# Fitting a minibinder to a phasin helix surface

A phenylalanine on one of the target's helices lies against the second helix of a small binder, surrounded by a mixture of greasy and polar side chains. The target is a phasin domain-containing protein from a Gammaproteobacteria bacterium, and the binder is a 93-residue helical design.

Target sequence: MVQRTKDLDVAVQHGIFHTMVVQCTKTYERGINMYAKMIEDMQANMKKAFDIKSYEDAMKPMADLFEVNKATVETLTEQQTSLFKHLIEGAMEQAKALTVEKDLAAAVESQKAYLQGLQEQFIDAAKASQETLIKSRDQASGIVKSVIETATKH

Starting binder: GDDDDVDALLSLPASAQSSKLAMLAVGVIVIAQVAFNLVLGMGKKKSKKKRKKLAKALKKLFKKVMKAAKTMSPEDYEKYVKTEVSKVRKEFQ

Predicted complex (target, then binder):
Amino acid sequence: MVQRTKDLDVAVQHGIFHTMVVQCTKTYERGINMYAKMIEDMQANMKKAFDIKSYEDAMKPMADLFEVNKATVETLTEQQTSLFKHLIEGAMEQAKALTVEKDLAAAVESQKAYLQGLQEQFIDAAKASQETLIKSRDQASGIVKSVIETATKH
Amino acid sequence: GDDDDVDALLSLPASAQSSKLAMLAVGVIVIAQVAFNLVLGMGKKKSKKKRKKLAKALKKLFKKVMKAAKTMSPEDYEKYVKTEVSKVRKEFQ
């Protein structure tokens, strides 16, 4: 009974953590792809607004948009790398701590805190990536708005 | 220590780094859960020798998993981790 229950728990926990890590990776990829598409659409809209006559006036703002995109991708990549590095280091530290813990009740509480910390790390990473995407969108929109306002005054 | 192995994996190109880090994270989190389950099974036993043996086995397992994450496909890695984890559990049943 106890051994069968422990084996089932391990198999279930493996599937849960595999899903969490895979979904986190897919979430970062989806965020980058959605952001890249948004920037492409803004660039396309600027090209439509700046027909042949205005093309040269759009060259600097297009470079500025490209730099916002590059910085955003770099920040999201750094966030993902940092998350996984912390997850790996935390797991190694937890396994070491468990092998020297003689108090069974303390080991249970330590594992509970470890799992809660994993959940918080995923939540915090999701919040950070959302903040990065929102900030980058606002920067890009500001560039487009300024260019369109300048172009329509002339 | 074990941090040096993580740093070596982080030296990979960015595109390979993301996939390899994800694989490694899954593997080492599973090892932490297995360590917890094995410690529970040994909790009433007072064998200092058995706890030291477990710590050695887990250290070996971490090194095997880190090496595998650098070189194996995701599919082969998943099978490898399950197999190596199973060997450790049987040793301490």

All structures and binding outcomes here are computed, and none has been checked by experiment. That phenylalanine is target Phe84. Each round makes one or more swaps in the binder and compares the variant with the baseline, the best design so far.

## Helix 2 and its neighbours

Round 1. Does the variant with Gln17 to Asn, Val26 to Thr, Val39 to Tyr and Ala55 to Asp show enhanced predicted affinity?

Result: No, greatly diminished, and it cannot be placed reliably on the target. In the baseline, Gln17 grazes target Thr81, Val26 meets target His18 and Val21, Val39 meets target Leu98, and Ala55 on helix 3 meets target Thr99. Adding polarity or bulk to these small nonpolar contacts may hurt, but no swap can be singled out.

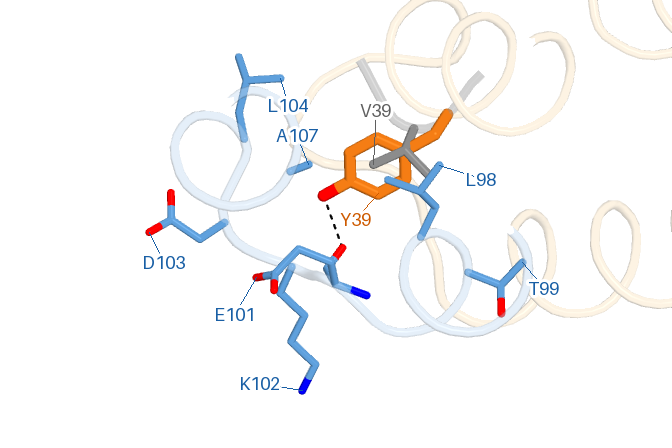
Val39 to Tyr near target Leu98, Thr99 and Leu104, with the old side chain gray, the new one orange and target residues blue. The close-ups each come from a single predicted structure, whose polar contacts are dashed; the description keeps to bonds found in a majority of the models.

Round 2. Are Ser18 to Leu and Val30 to Ile a predicted upgrade for binding?

Result: Yes, an upgrade, and both enter the baseline. Ser18 hydrogen-bonds to target Gln80, whereas leucine lies against target Tyr28, Gln80 and Phe84. Position 30 moves from target His14 to Gln13. Covering aromatic surface plausibly outweighs the lost hydrogen bond, although neither swap is tested alone.

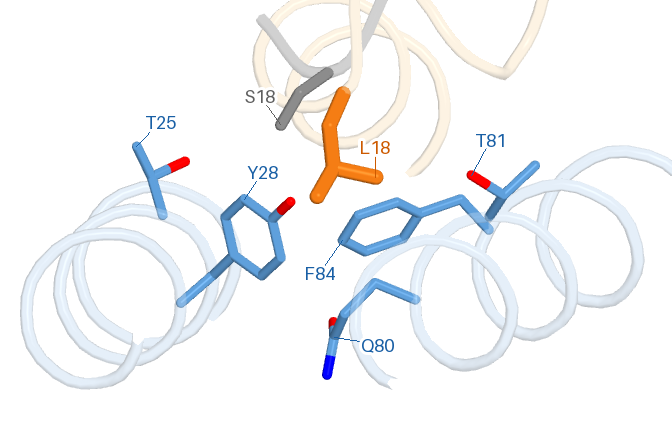
Ser18 to Leu beside target Tyr28, Gln80 and Phe84.

Round 3. With Leu24 to Phe, Val28 to Pro, Ile29 to Leu and Ala32 to His, should we expect the binder to keep, gain or lose binding?

Result: Likely to lose a great deal, with no dependable pose. Baseline Leu24 and Val28 share target Ile88, Val28 and Ala32 share target Ala91, and Ile29 reaches target Ile16, Met20 and Leu118. Proline is a natural suspect among these swaps, because it interrupts a helix's backbone hydrogen bonds.

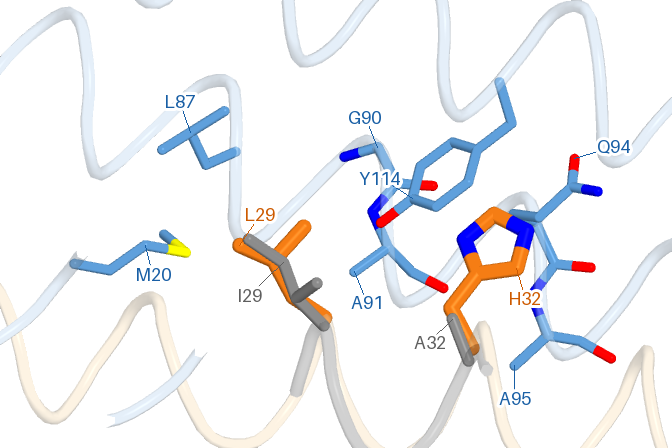
Ala32 to His and Ile29 to Leu, laid onto the earlier pose near target Met20, Ala91 and Tyr114.

## Around target Leu98 and Met92

Round 4. Does Phe36 to Val make this a better binder in the model?

Result: No, a much worse one. Phe36, on helix 2, contacts target Leu98, Ala107, Val108 and Gln111, while the valine variant finds no trustworthy pose. Size need not be the explanation: valine also branches right beside the backbone, which tends to suit helices poorly.

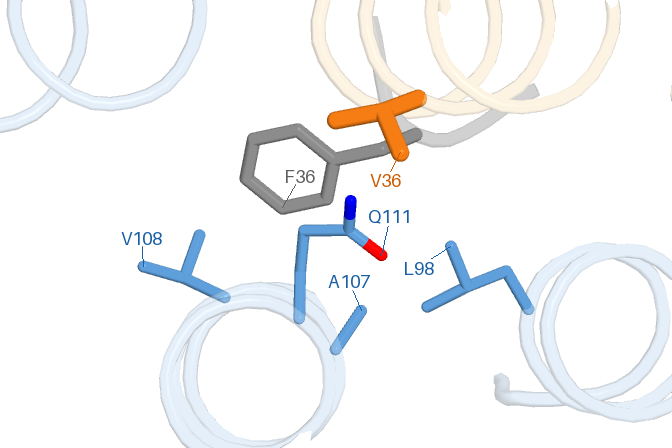
Phe36 to Val among target Leu98, Ala107, Val108 and Gln111.

Round 5. Is computed affinity enhanced by Ala14 to Met, Val28 to Ile, Leu40 to Glu and Phe62 to Asn?

Result: No, sharply diminished, and the placement is uncertain. In the baseline, Ala14 has no steady partner, Val28 sits against target Ile88 and Ala91, Leu40 brushes target Leu104 and Val108, and Phe62 on helix 3 covers target Met92 and Ala95. Crowding at 28 or charge at 40 could contribute, but the causes cannot be separated.

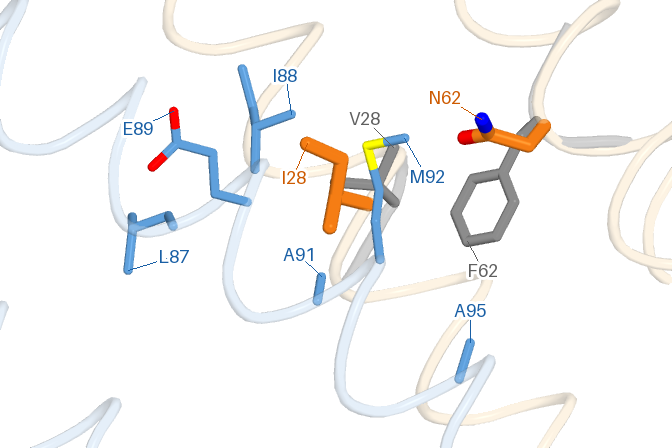
Val28 to Ile and Phe62 to Asn, laid onto the earlier pose near target Ile88, Ala91 and Met92.

Round 6. Are Phe36 to Met and Glu78 to Trp an expected upgrade?

Result: No, a large downgrade. Methionine keeps the phenylalanine's partners, but position 78 on helix 4 loses target Phe17. The pose shifts, and binder Val26 trades target Phe17 and Met20 for His18. Touching the same residues at 36 is evidently no guarantee, though either swap could be responsible.

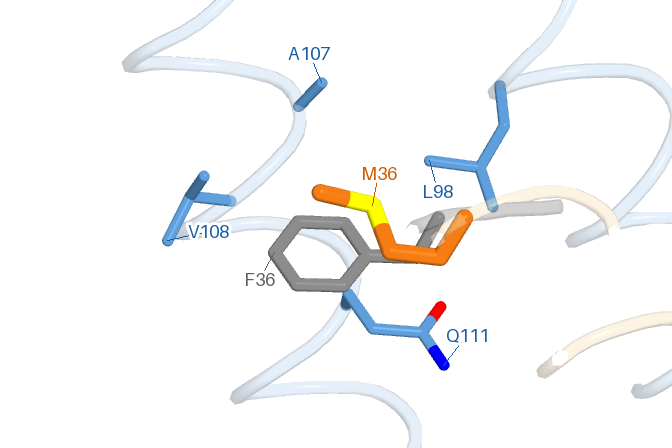
Phe36 to Met among target Leu98, Ala107, Val108 and Gln111.

## Along helix 2 and out to helix 4

Round 7. Is Ala25 to Met expected to keep, gain or lose binding?

Result: Likely to keep it, and the baseline stays. Ala25 touches target Leu87 and Ile88, and methionine extends to target Phe84 and Phe122 as well. There seems to be room here, but the extra contact may only offset the cost of pinning down a flexible side chain.

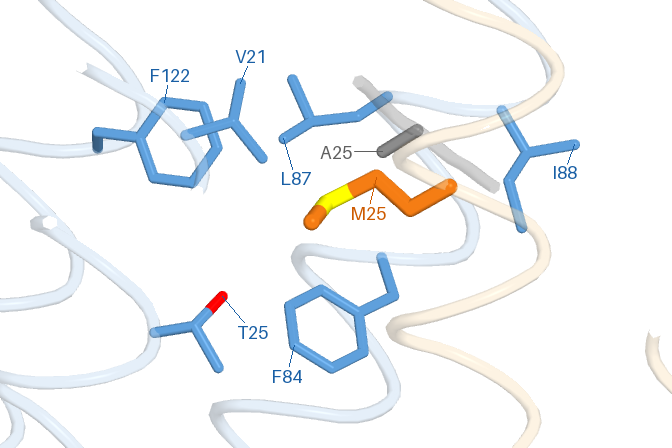
Ala25 to Met near target Phe84, Leu87, Ile88 and Phe122.

Round 8. Do Leu10 to His, Leu21 to Phe, Gln33 to His and Glu78 to Gln make a better predicted binder?

Result: No, a far worse one, without a credible pose. Baseline Leu10 has no steady contact, Leu21 rests on target Thr81 and Phe84, Gln33 hydrogen-bonds to target Gln111, and Glu78 touches target Phe17. Rigid rings at 21 or 33 may fit badly, but neither is isolated.

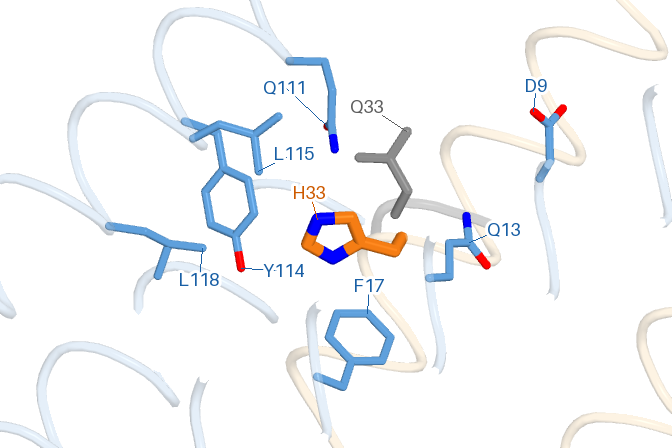
Gln33 to His near target Gln13, Gln111 and Tyr114.

Round 9. Does the variant with Ile30 to His and Asn37 to His show enhanced modelled affinity?

Result: No, comparable, so it is set aside. Position 30 lets go of target Gln13, and position 37 exchanges a hydrogen bond with target Asp9 for contact with target Val10. The binder also loses Gln33's hydrogen bond to target Gln111 and Arg89's salt bridge to target Asp9. These polar links appear dispensable.

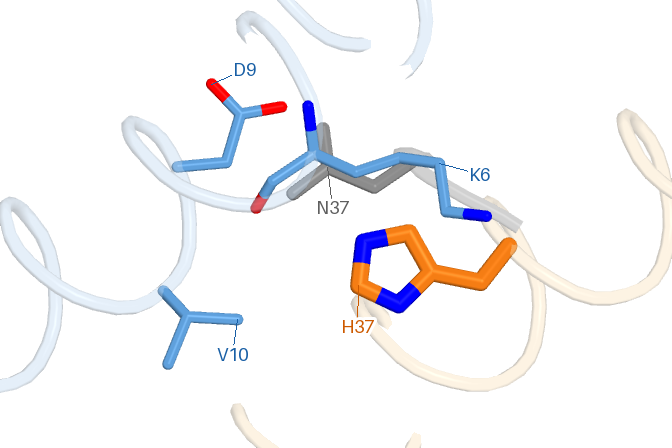
Asn37 to His beside target Lys6, Asp9 and Val10.

Round 10. Is Ser19 to Thr an upgrade for predicted binding?

Result: No, a sideways move that is not kept. Serine has no lasting target contact, and threonine only skims target Thr25. An extra methyl group at the rim probably buries too little to matter.

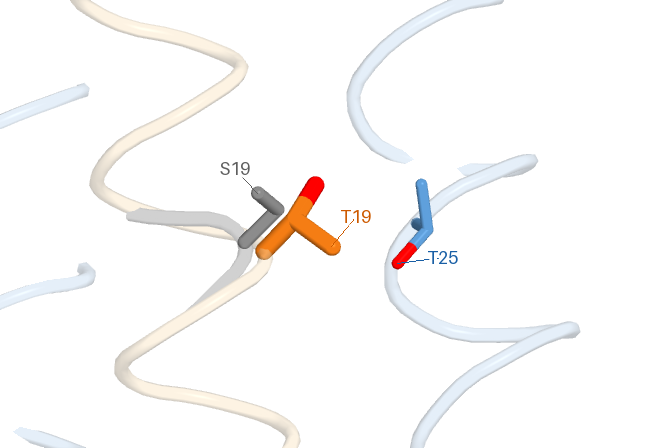
Ser19 to Thr beside target Thr25.

Round 11. Should Glu78 to Tyr keep, gain or lose binding?

Result: Predicted to keep it, leaving the baseline unchanged. Glutamate touches target Phe17, while tyrosine finds no steady partner. That contact therefore seems expendable, which points tentatively to Met36 as the trouble in round 6, although tryptophan is bulkier than tyrosine.

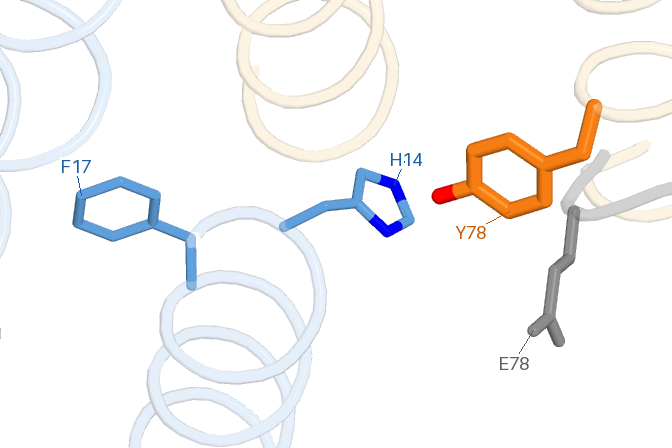
Glu78 to Tyr near target His14 and Phe17.

## Around target Gln111

Round 12. Does Ala32 to Gln make this a better binder in the model?

Result: Yes, it does, and it becomes the baseline. Alanine, in the middle of helix 2, touches target Ala91 and Tyr114. Glutamine keeps both, adds target Gln94 and Ala95, and hydrogen-bonds to target Gln111. The pose shifts too, bringing binder Ile29 onto target Phe17 and off Leu118. A nonpolar stem with an amide tip probably suits this partly polar spot.

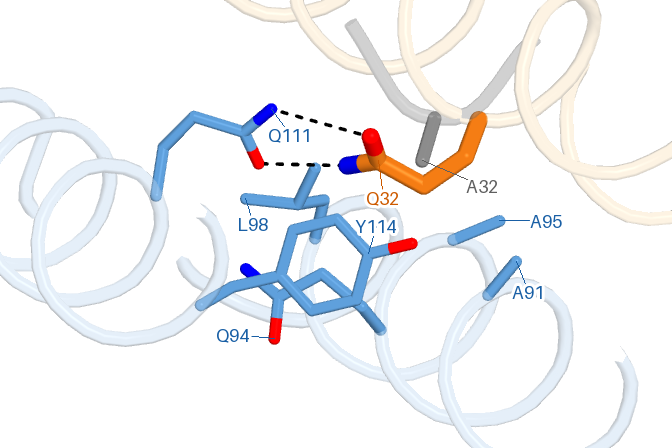
Ala32 to Gln among target Ala91, Gln94, Ala95, Gln111 and Tyr114.

Round 13. Do Ile30 to Gln and Phe36 to Ile enhance predicted affinity?

Result: No, it is greatly diminished. Position 30 moves from target His14 to His18. Position 36 keeps target Leu98 and Gln111 but gives up target Val10 and Val108 for His14. Isoleucine branches as valine does, so this echoes round 4, though Gln30 may share the blame.

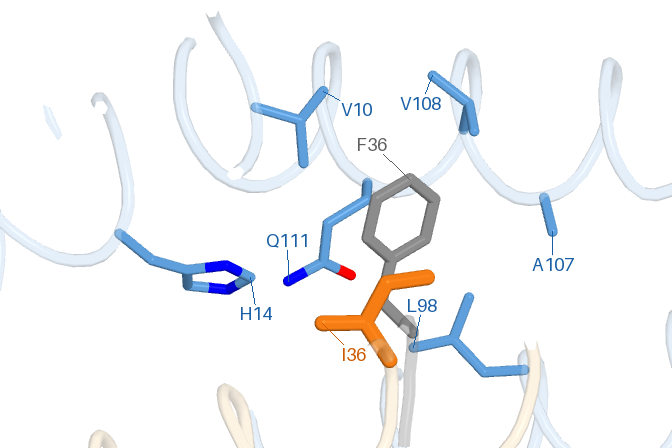
Phe36 to Ile near target His14, Leu98, Val108 and Gln111.

Round 14. Are Ala25 to Gln and Phe36 to Arg a computed upgrade?

Result: No, a steep downgrade, with no reliable placement. Baseline Ala25 faces target Ile88, and Phe36 faces target Val10, Leu98, Val108 and Gln111. Both sites are largely nonpolar, so burying an amide or a charge could be costly at either.

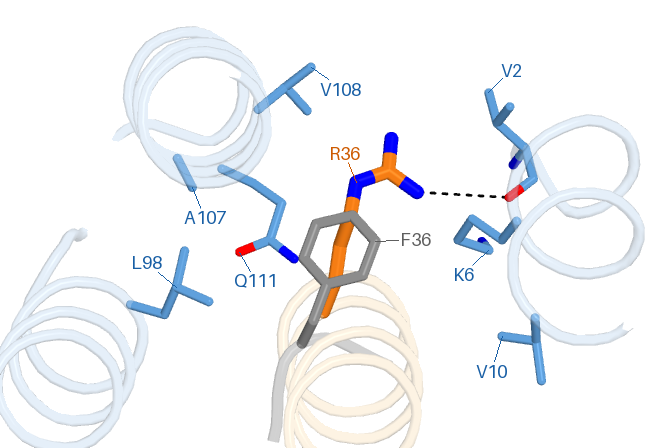
Phe36 to Arg near target Val10, Leu98, Val108 and Gln111.

## Where helices 2 and 3 meet the target

Round 15. With Val6 to Leu, Ile30 to Val, Asn37 to Glu and Phe62 to Gln, is binding expected to be kept, gained or lost?

Result: Likely to gain binding, and all are carried forward. Position 6 on helix 1 stays clear of the target, position 30 leaves target His14, and position 37 loses its faint touch on target Val10. Gln62 keeps target Met92 but not Ala95, while binder Val28 newly reaches Met92. These contacts do not explain the gain, and no swap can claim it alone.

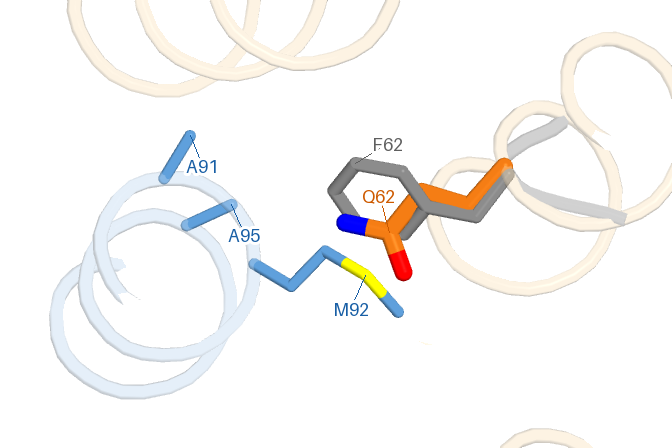
Phe62 to Gln beside target Ala91, Met92 and Ala95.

Round 16. Does Phe36 to Ala make a better predicted binder?

Result: No, it is about the same, and Phe36 stays. Alanine retains target Gln111 but loses Leu98 and Val108, and binder Leu40 picks up Val108. On this baseline, then, the ring is not essential. Alanine's liking for helices and the help from Leu40 may explain why it fares differently from valine, which was tried on an earlier baseline.

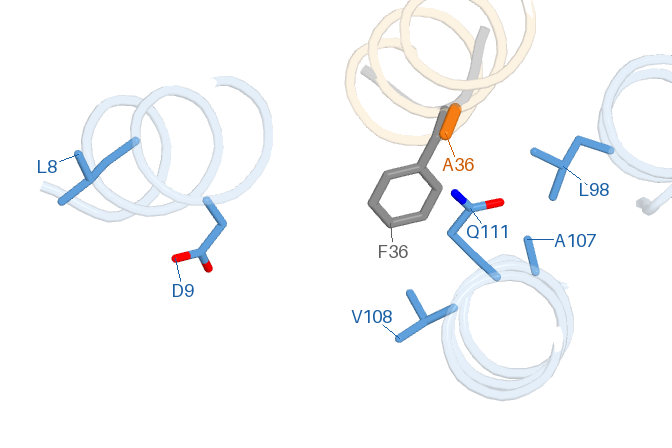
Phe36 to Ala near target Leu98, Val108 and Gln111.

Round 17. Does Ala55 to Val show enhanced computed affinity?

Result: No, diminished, so alanine stays. Both side chains touch target Thr99, but with valine the neighbouring binder Leu54 loses that contact, even as binder Arg51 gains a hydrogen bond to Thr99's backbone. The extra bulk may disturb how helix 3 sits.

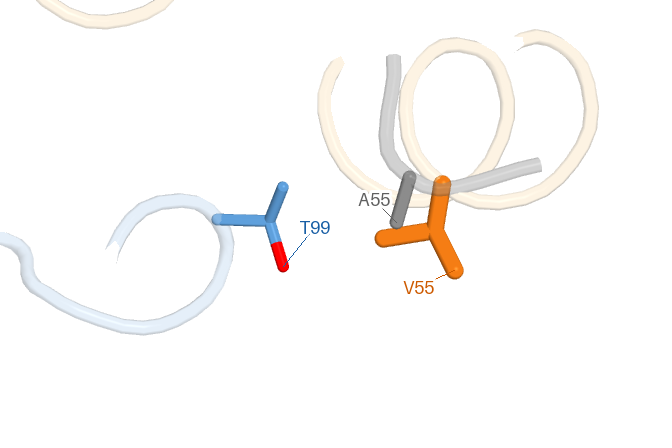
Ala55 to Val beside target Thr99.

## What the target wants

The best design comes from round 15. It ranks far above the start in predicted binding and has a confidently modelled interface. It carries Leu6, Leu18, Gln32, Glu37 and Gln62, with position 30 back at valine.

Final binder: GDDDDLDALLSLPASAQLSKLAMLAVGVIVIQQVAFELVLGMGKKKSKKKRKKLAKALKKLQKKVMKAAKTMSPEDYEKYVKTEVSKVRKEFQ

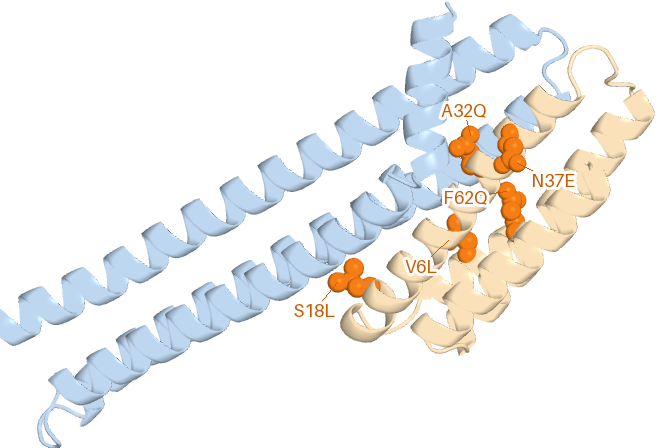
The final complex, with the target pale blue, the binder pale orange and side chains that differ from the start as orange spheres.

The predictions favor an unbroken helix 2 with a mostly nonpolar face. Binder Leu18, Leu21 and Ala22 gather around target Phe84, Leu24, Ala25 and Val28 meet target Ile88, and Val39 and Leu40 reach target Leu98 and Leu104. Many of these are never varied alone, so their support comes mainly from the modelled contacts. The clearest single gain is glutamine at binder position 32, which combines close packing with a hydrogen bond to target Gln111.

At binder position 36, the predictions favor phenylalanine or, on the final baseline, alanine. Valine is best avoided, and methionine, isoleucine and arginine appear only in much poorer variants. Helix 3 does best with a small alanine at 55 against target Thr99, and accepts glutamine at 62 beside target Met92. The predictions also counsel caution with proline in helix 2 and with charges facing greasy patches, and they show no reward for extra bulk at binder positions 19, 25 or 78.